The nanobody covers a surface made of two helical stretches of the target and the loops beside them. Exposed hydrophobic side chains lie between the helices, and polar residues and arginines line the edges. The target is an HMG box domain-containing protein from Rhizophagus, and the sequence may be just one domain of it.

Target: MNININDINDDVDALNQEIANGPPLFPAPNIIPELITAQFTRRKCSRGKRRINGYGLFKLFIISQTSANSRVAINKVAGDLWNSATPDNKQEYINLCSQIN

Starting nanobody: QVQLVETGGGLVQPGGSLRLSCAASGFLFDLKYMGWARQVPGKGLEWVSYITIEGGTYYQDSVKGRFTISRDNAKSTVYLQMNSLKPEDTAVYYCATIRLFYDGLEAFKSWGQGTQVTVSS

A model of the two together, with the target as the first chain:
Amino acid sequence: MNININDINDDVDALNQEIANGPPLFPAPNIIPELITAQFTRRKCSRGKRRINGYGLFKLFIISQTSANSRVAINKVAGDLWNSATPDNKQEYINLCSQIN
Amino acid sequence: QVQLVETGGGLVQPGGSLRLSCAASGFLFDLKYMGWARQVPGKGLEWVSYITIEGGTYYQDSVKGRFTISRDNAKSTVYLQMNSLKPEDTAVYYCATIRLFYDGLEAFKSWGQGTQVTVSS
Repeated sequence: MNININDINDDVDALNQEIANGPPLFPAPNIIPELITAQFTRRKCSRGKRRINGYGLFKLFIISQTSANSRVAINKVAGDLWNSATPDNKQEYINLCSQIN
Repeated sequence: QVQLVETGGGLVQPGGSLRLSCAASGFLFDLKYMGWARQVPGKGLEWVSYITIEGGTYYQDSVKGRFTISRDNAKSTVYLQMNSLKPEDTAVYYCATIRLFYDGLEAFKSWGQGTQVTVSS
């Protein structure tokens, strides 16, 4: 069994293709908070606190919309897309986190 | 390729119990919300239950208190324990992955083949 850099690059390319063919990441989707807040309902008290930041929510959206089978590919792709996003686009996800909290 | 295989259906009398299993492969199971939906004869498809990445559980009102969803990430498997079964629970039960930011059945993305549950005297 061999793991090599070409397999990682293939996973990144497949994930980027799936993202390109799927719903747009920006603008951030309209909030339907029941499913997102379900992730966080295990906390006994969540008043005003955020468990997830804008990047975390962005990454969660990517994971939920894709069938990626590589954590390395997910982290690479999500990080690159977030780092290249405009401040206004990032703010869309930050604002969504406020709605969840 | 995403694969979801439901098992554990069958014929059971009212008041009986069944445990459904959904074996998953082809994706990072522990990063996905999972859920169950059912196709009721003469009605449409309806959601039943879902479970979050961290194990939070949610149920349609008609099954609350009788059904329990759970997951075993080591086995990439979702379960639905169905107790106090009623004839109204007769349906084909499907396992699915859940998309965030969608509501109801729009959130259910990848589907298994389904397993028949029949509750009859």

All structures here are computer models, and every effect on binding is predicted from them rather than measured. Numbering runs sequentially along each chain, with no antibody scheme.

At the start, the binder's CDR1 lies along target residues I63 to R71, with Y33 reaching target L35 and Q39. CDR2 meets target L35 and A38, and CDR3 sets L100 and F101 against a hydrophobic patch that includes target L57, L60 and F61. Mutations are always in the binder, and each variant is compared with the template, the best design so far.

K32→Y in CDR1 leaves predicted affinity about the same. The lysine hydrogen-bonds to the backbone of target I63, S64 and T66. Tyrosine trades the S64 bond for one to A68 and lays its ring against I63, T66 and S67. Gains and losses may simply cancel, and the template keeps lysine.

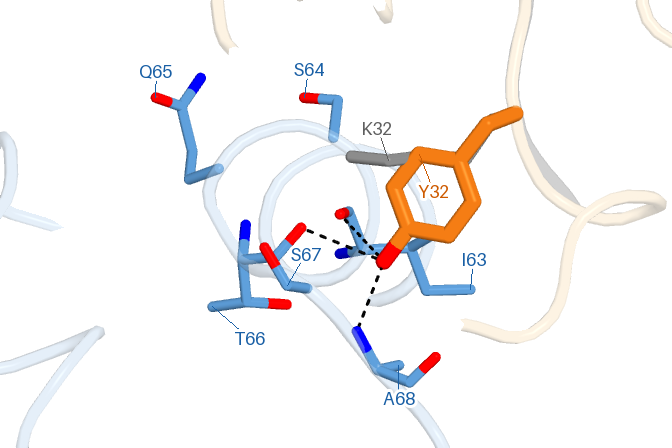
K32→Y beside target I63 to A68, with the old side chain gray, the new one orange and target residues blue. Dashes in these pictures mark polar contacts in a single prediction; the description keeps to bonds found in a majority of the models.

D103→S in CDR3 is predicted to be harmless. The aspartate only grazes target E34, and serine only grazes I32. Removing an acid near another acid might seem useful, but neither side chain is much engaged. The template stays.

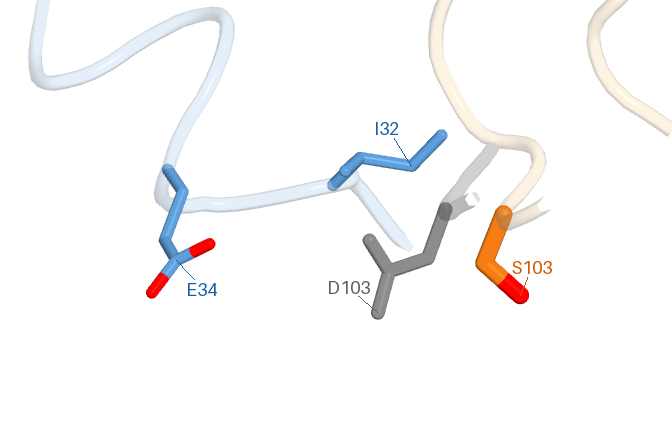
D103→S near target I32 and E34.

With D103→L, predicted affinity is again essentially unchanged. Leucine gives up the faint contact with target E34 and finds no lasting partner, so its hydrophobic surface apparently goes unused. It is not kept.

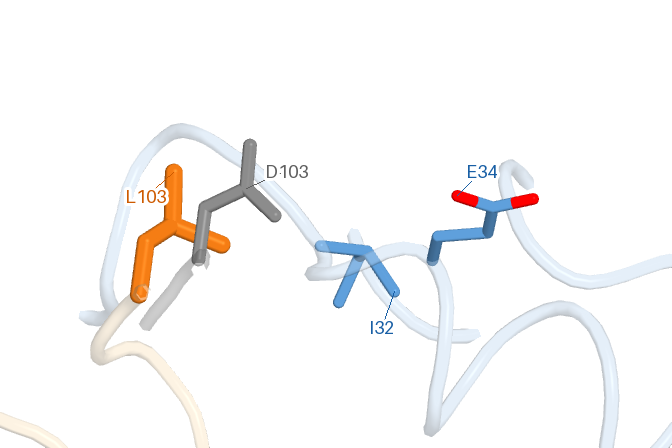
D103→L near target I32 and E34.

Predicted affinity increases with E54→D + Y58→E + E106→D. In CDR2, D54 brushes target Q39 and R43, where the glutamate brushed only Q39, and E58 has less contact with target A38 than the tyrosine had. CDR3 position 106 has no stable contact either way. Extra negative charge may suit the target's basic loop around R43, but the contacts explain little and no single mutation can take the credit. All three enter the template.

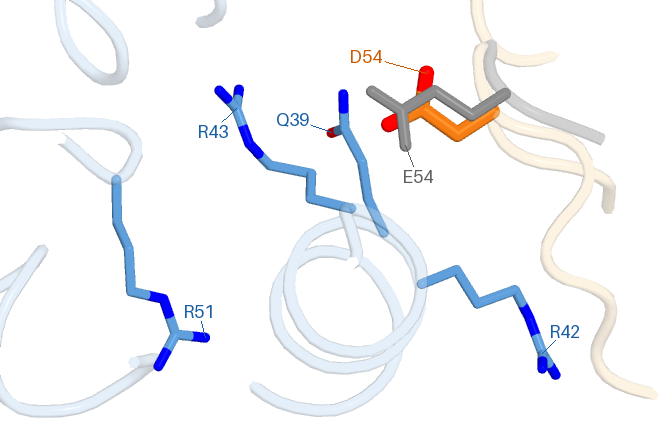
E54→D with target Q39, R42, R43 and R51.

On this new template, K32→Y is predicted to be harmful. Tyrosine makes the same contacts as before, again exchanging the backbone bond to target S64 for one to A68, and binder I98 loses target L35. The local contacts do not explain why a previously neutral swap now costs something. Lysine stays.

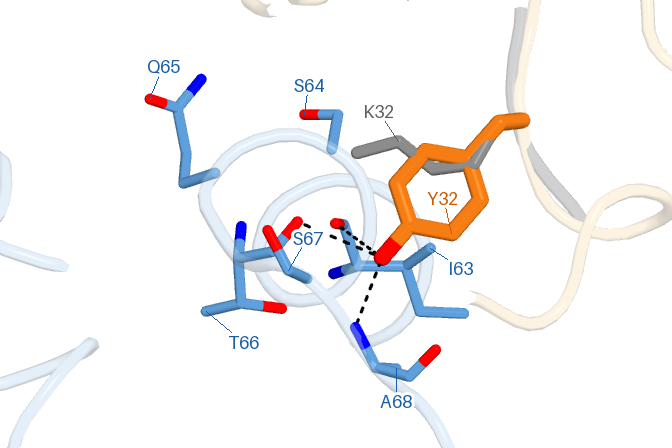
K32→Y alongside target I63, S64, T66, S67 and A68.

Repeating D103→S here decreases predicted affinity. Neither residue holds a contact with the target, so the interface offers no explanation, and the mutation is dropped.

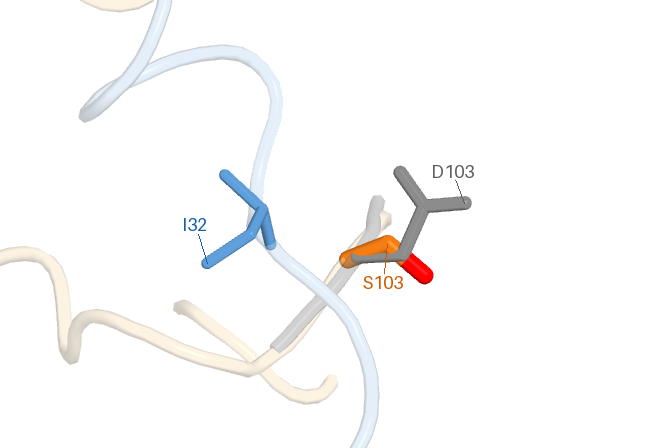
D103→S with target I32.

R99→Y in CDR3 is predicted to be harmful. Arginine rests against target Q65, and tyrosine adds S64. Further along the loop, binder Y102 gains target P23 while F101 loses L57. The ring may shift CDR3 unfavorably, though that is only an inference. Arginine remains.

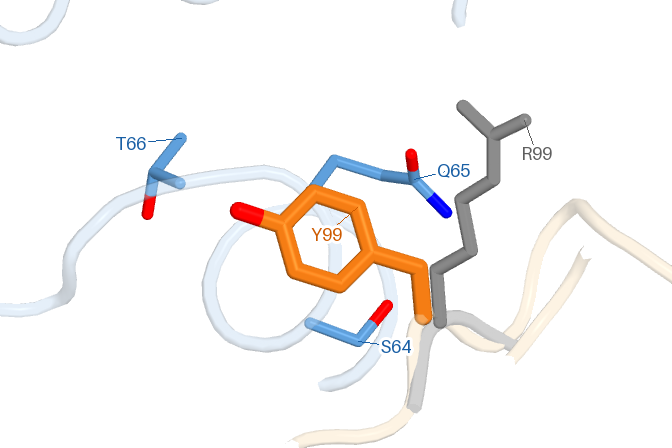
R99→Y beside target S64, Q65 and T66.

Predicted affinity decreases with F101→I. The phenylalanine sits among target P29, I36, L57 and F61. Isoleucine keeps P29 and F61 but exchanges I36 and L57 for P23 and Q65. A shorter, branched side chain probably fills this hydrophobic hollow less well than a flat ring, and the template retains F101.

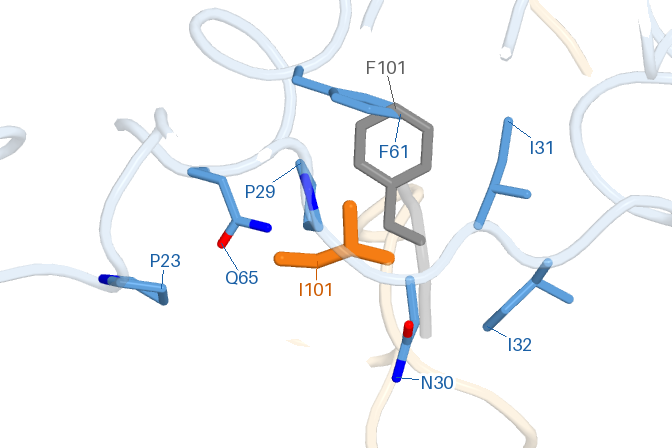
F101→I among target P23, P29, I31, F61 and Q65.

R99→N makes little difference to predicted affinity. Asparagine preserves the contact with target Q65, so the positive charge seems dispensable. Binder F101 loses target I36 and L57, while L100 gains F61 and Y50 bonds to the E34 backbone. Since L57 is lost here too, that loss alone cannot account for the tyrosine result. The template is unchanged.

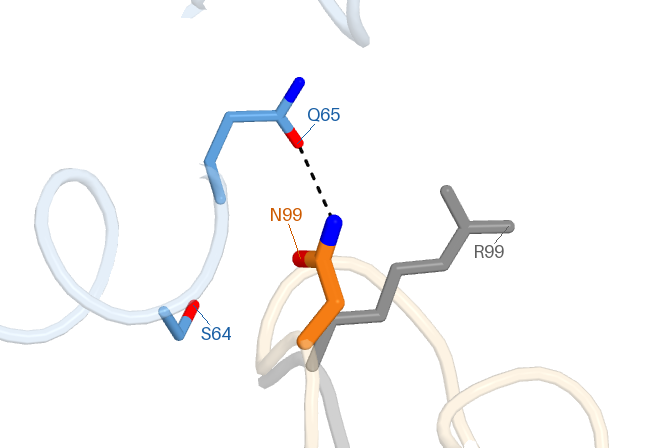
R99→N beside target S64 and Q65.

I53→T in CDR2 is predicted to be harmless. Isoleucine leans against target Q39, whereas threonine hydrogen-bonds to it. A glutamine can accommodate either kind of contact, which may be why they come out even. I53 stays.

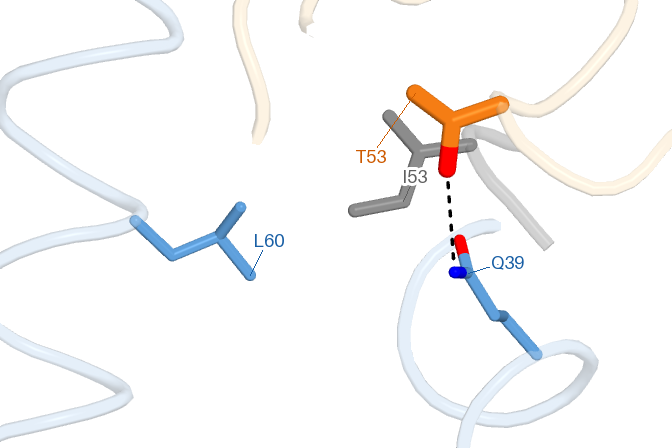
I53→T with target Q39 and L60.

For G56→S + F101→L + K109→V, predicted affinity decreases sharply. In the template, G56 skims target R42, F101 occupies its hydrophobic hollow and K109 touches target Q65. The variant cannot be placed reliably on the target, so its contacts are unknown. Losing the ring is a plausible cause given the isoleucine result, but the other mutations could contribute. None is kept.

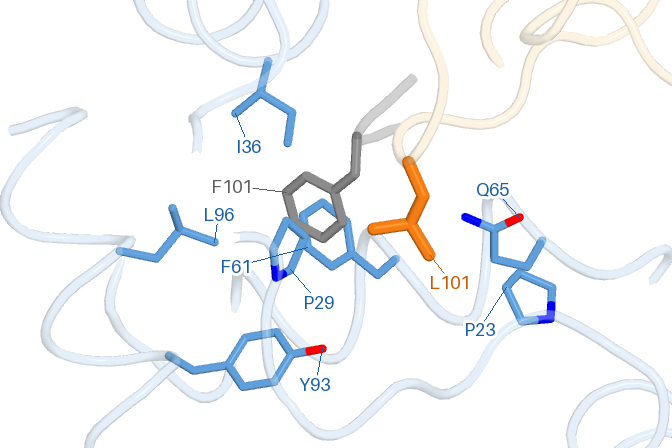
F101→L with target P23, P29, I36, F61 and L96.

L31→E + Y33→F + G56→Y is predicted to be about neutral. In CDR1, E31 keeps the leucine's contacts with target I63 and R71 and adds a salt bridge to R71. F33 still touches target Q39 but loses the hydrogen bond to it and the contact with L35. Y56 reaches target K44, where glycine skimmed R42. These effects may offset one another, and the template stands.

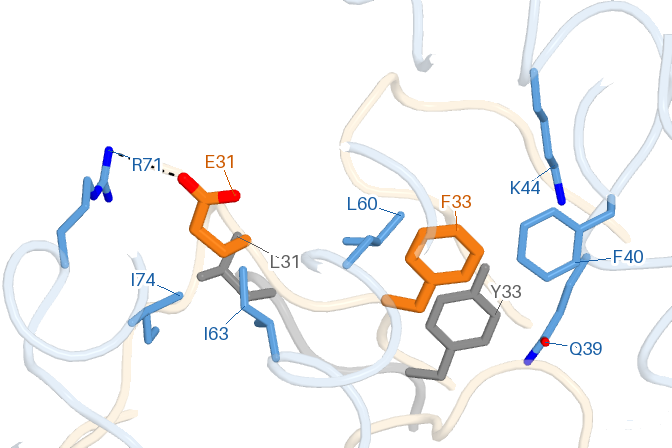
L31→E and Y33→F with target Q39, F40, K44, I63 and R71.

Y50→Q in CDR2 is predicted to be helpful. The tyrosine lies against target L35 and bonds to its backbone, while glutamine makes only a glancing contact with Q39. Around it, binder Y33 and I98 let go of L35, the Y33 hydrogen bond moves from the Q39 side chain to its backbone, and L100 gains target Q39 and F61. Removing the ring may let this target helix settle better against CDR3. Q50 joins the template.

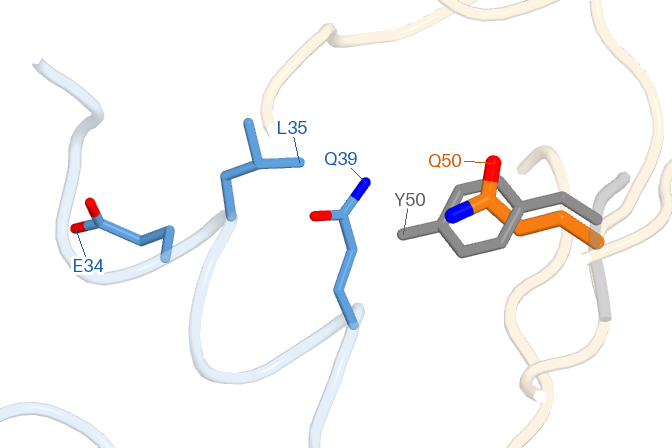
Y50→Q near target E34, L35 and Q39.

With D103→I, predicted affinity increases. On this template the aspartate touches target L35, a poor partner for a charged group. Isoleucine contacts both L35 and I32, and binder R99 gains target S64. The earlier leucine had no such partners, so hydrophobicity here probably pays only when that patch is within reach, although side-chain shape could also matter. I103 is carried forward.

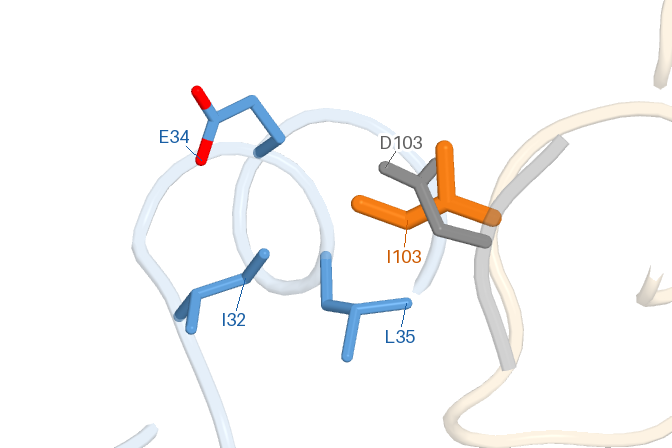
D103→I with target I32, E34 and L35.

L28→V + Y33→F + I98→P is predicted to be very harmful. In CDR1, valine gains a backbone bond to target A68 but loses the leucine's contact with R71. F33 trades target Q39, including the backbone hydrogen bond, for F40. P98 is as marginal a contact as the isoleucine, though proline could distort CDR3. Binder K32 also loses its bond to target S64, and D54 loses R42. The blame cannot be divided, and all three are dropped.

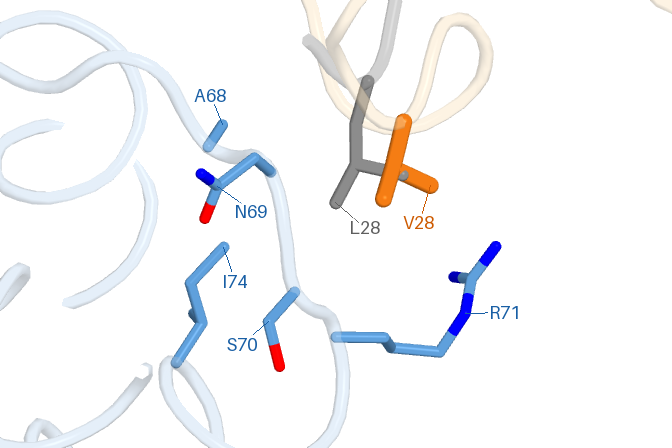
L28→V beside target A68, N69, S70 and R71.

Predicted affinity decreases with G26→Y + T52→S + D54→Y. In CDR1, Y26 covers target S67, A68 and N69, where glycine had little contact, and S52 touches target Q39 as threonine did. In this template, D54 forms salt bridges with target R43 and R50 and a backbone hydrogen bond with R42. Tyrosine gives these up for F40 and K49. The lost charge pairing is the likeliest cause, though it is not isolated. The template holds.

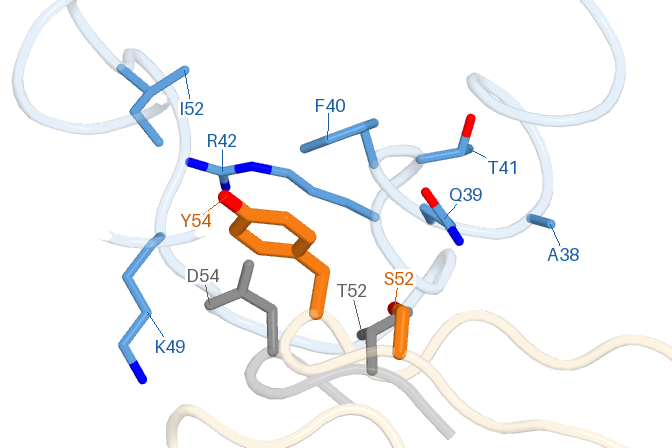
D54→Y and T52→S with target Q39, F40, R42 and K49.

L28→H decreases predicted affinity steeply. Leucine nestles against target N69, S70 and R71. Histidine hydrogen-bonds to N69 and R71 but loses S70, and once more binder K32 loses its bond to target S64 and D54 loses R42. The same losses accompanied the variant containing valine, suggesting that leucine's size and shape help seat the whole binder. L28 stays.

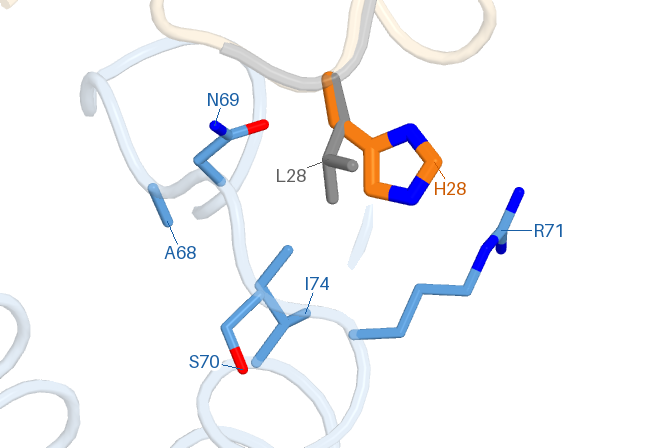
L28→H beside target A68, N69, S70 and R71.

The best design overall carries Y50→Q + E54→D + Y58→E + D103→I + E106→D. Its predicted affinity is much higher than that of the starting nanobody, and its interface is modelled with confidence.

Final nanobody: QVQLVETGGGLVQPGGSLRLSCAASGFLFDLKYMGWARQVPGKGLEWVSQITIDGGTEYQDSVKGRFTISRDNAKSTVYLQMNSLKPEDTAVYYCATIRLFYIGLDAFKSWGQGTQVTVSS

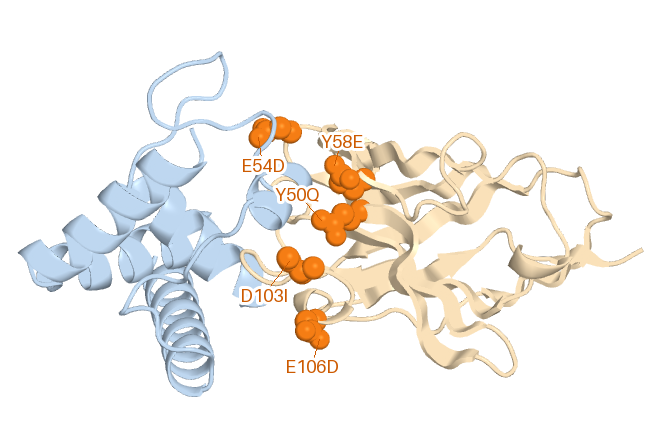
The final complex, with the target pale blue, the binder pale orange and side chains that differ from the start as orange spheres.

For this target, the predictions favor a hydrophobic CDR3 tip. Binder F101 ends up against target P29, I31, F40, L57, F61 and L96, and an aromatic ring is preferred to the aliphatic replacements tried. L100 covers target F40, L60 and F61, while I103 suits I32 and L35 in a design that already has the smaller, polar Q50. At the edges, the models favor leucine at binder position 28 against target N69 to R71, lysine at 32 bonding to the backbone of I63, S64 and T66, and an acid at 54 facing R43 and R50, though that acid is never tested alone. Binder D30 pairs with target R71 and Y33 bonds to the Q39 backbone, while position 53 tolerates threonine and 99 asparagine.

The predictions argue against histidine at binder position 28, tyrosine at 50 or 99, and losing the ring at 101. Valine at 28, proline at 98 and tyrosine at 54 are suspect, but appear only in combinations. Extra hydrogen bonds do not reliably raise predicted affinity on this surface, and a mutation's effect can change with the template, so recheck it whenever its surroundings change.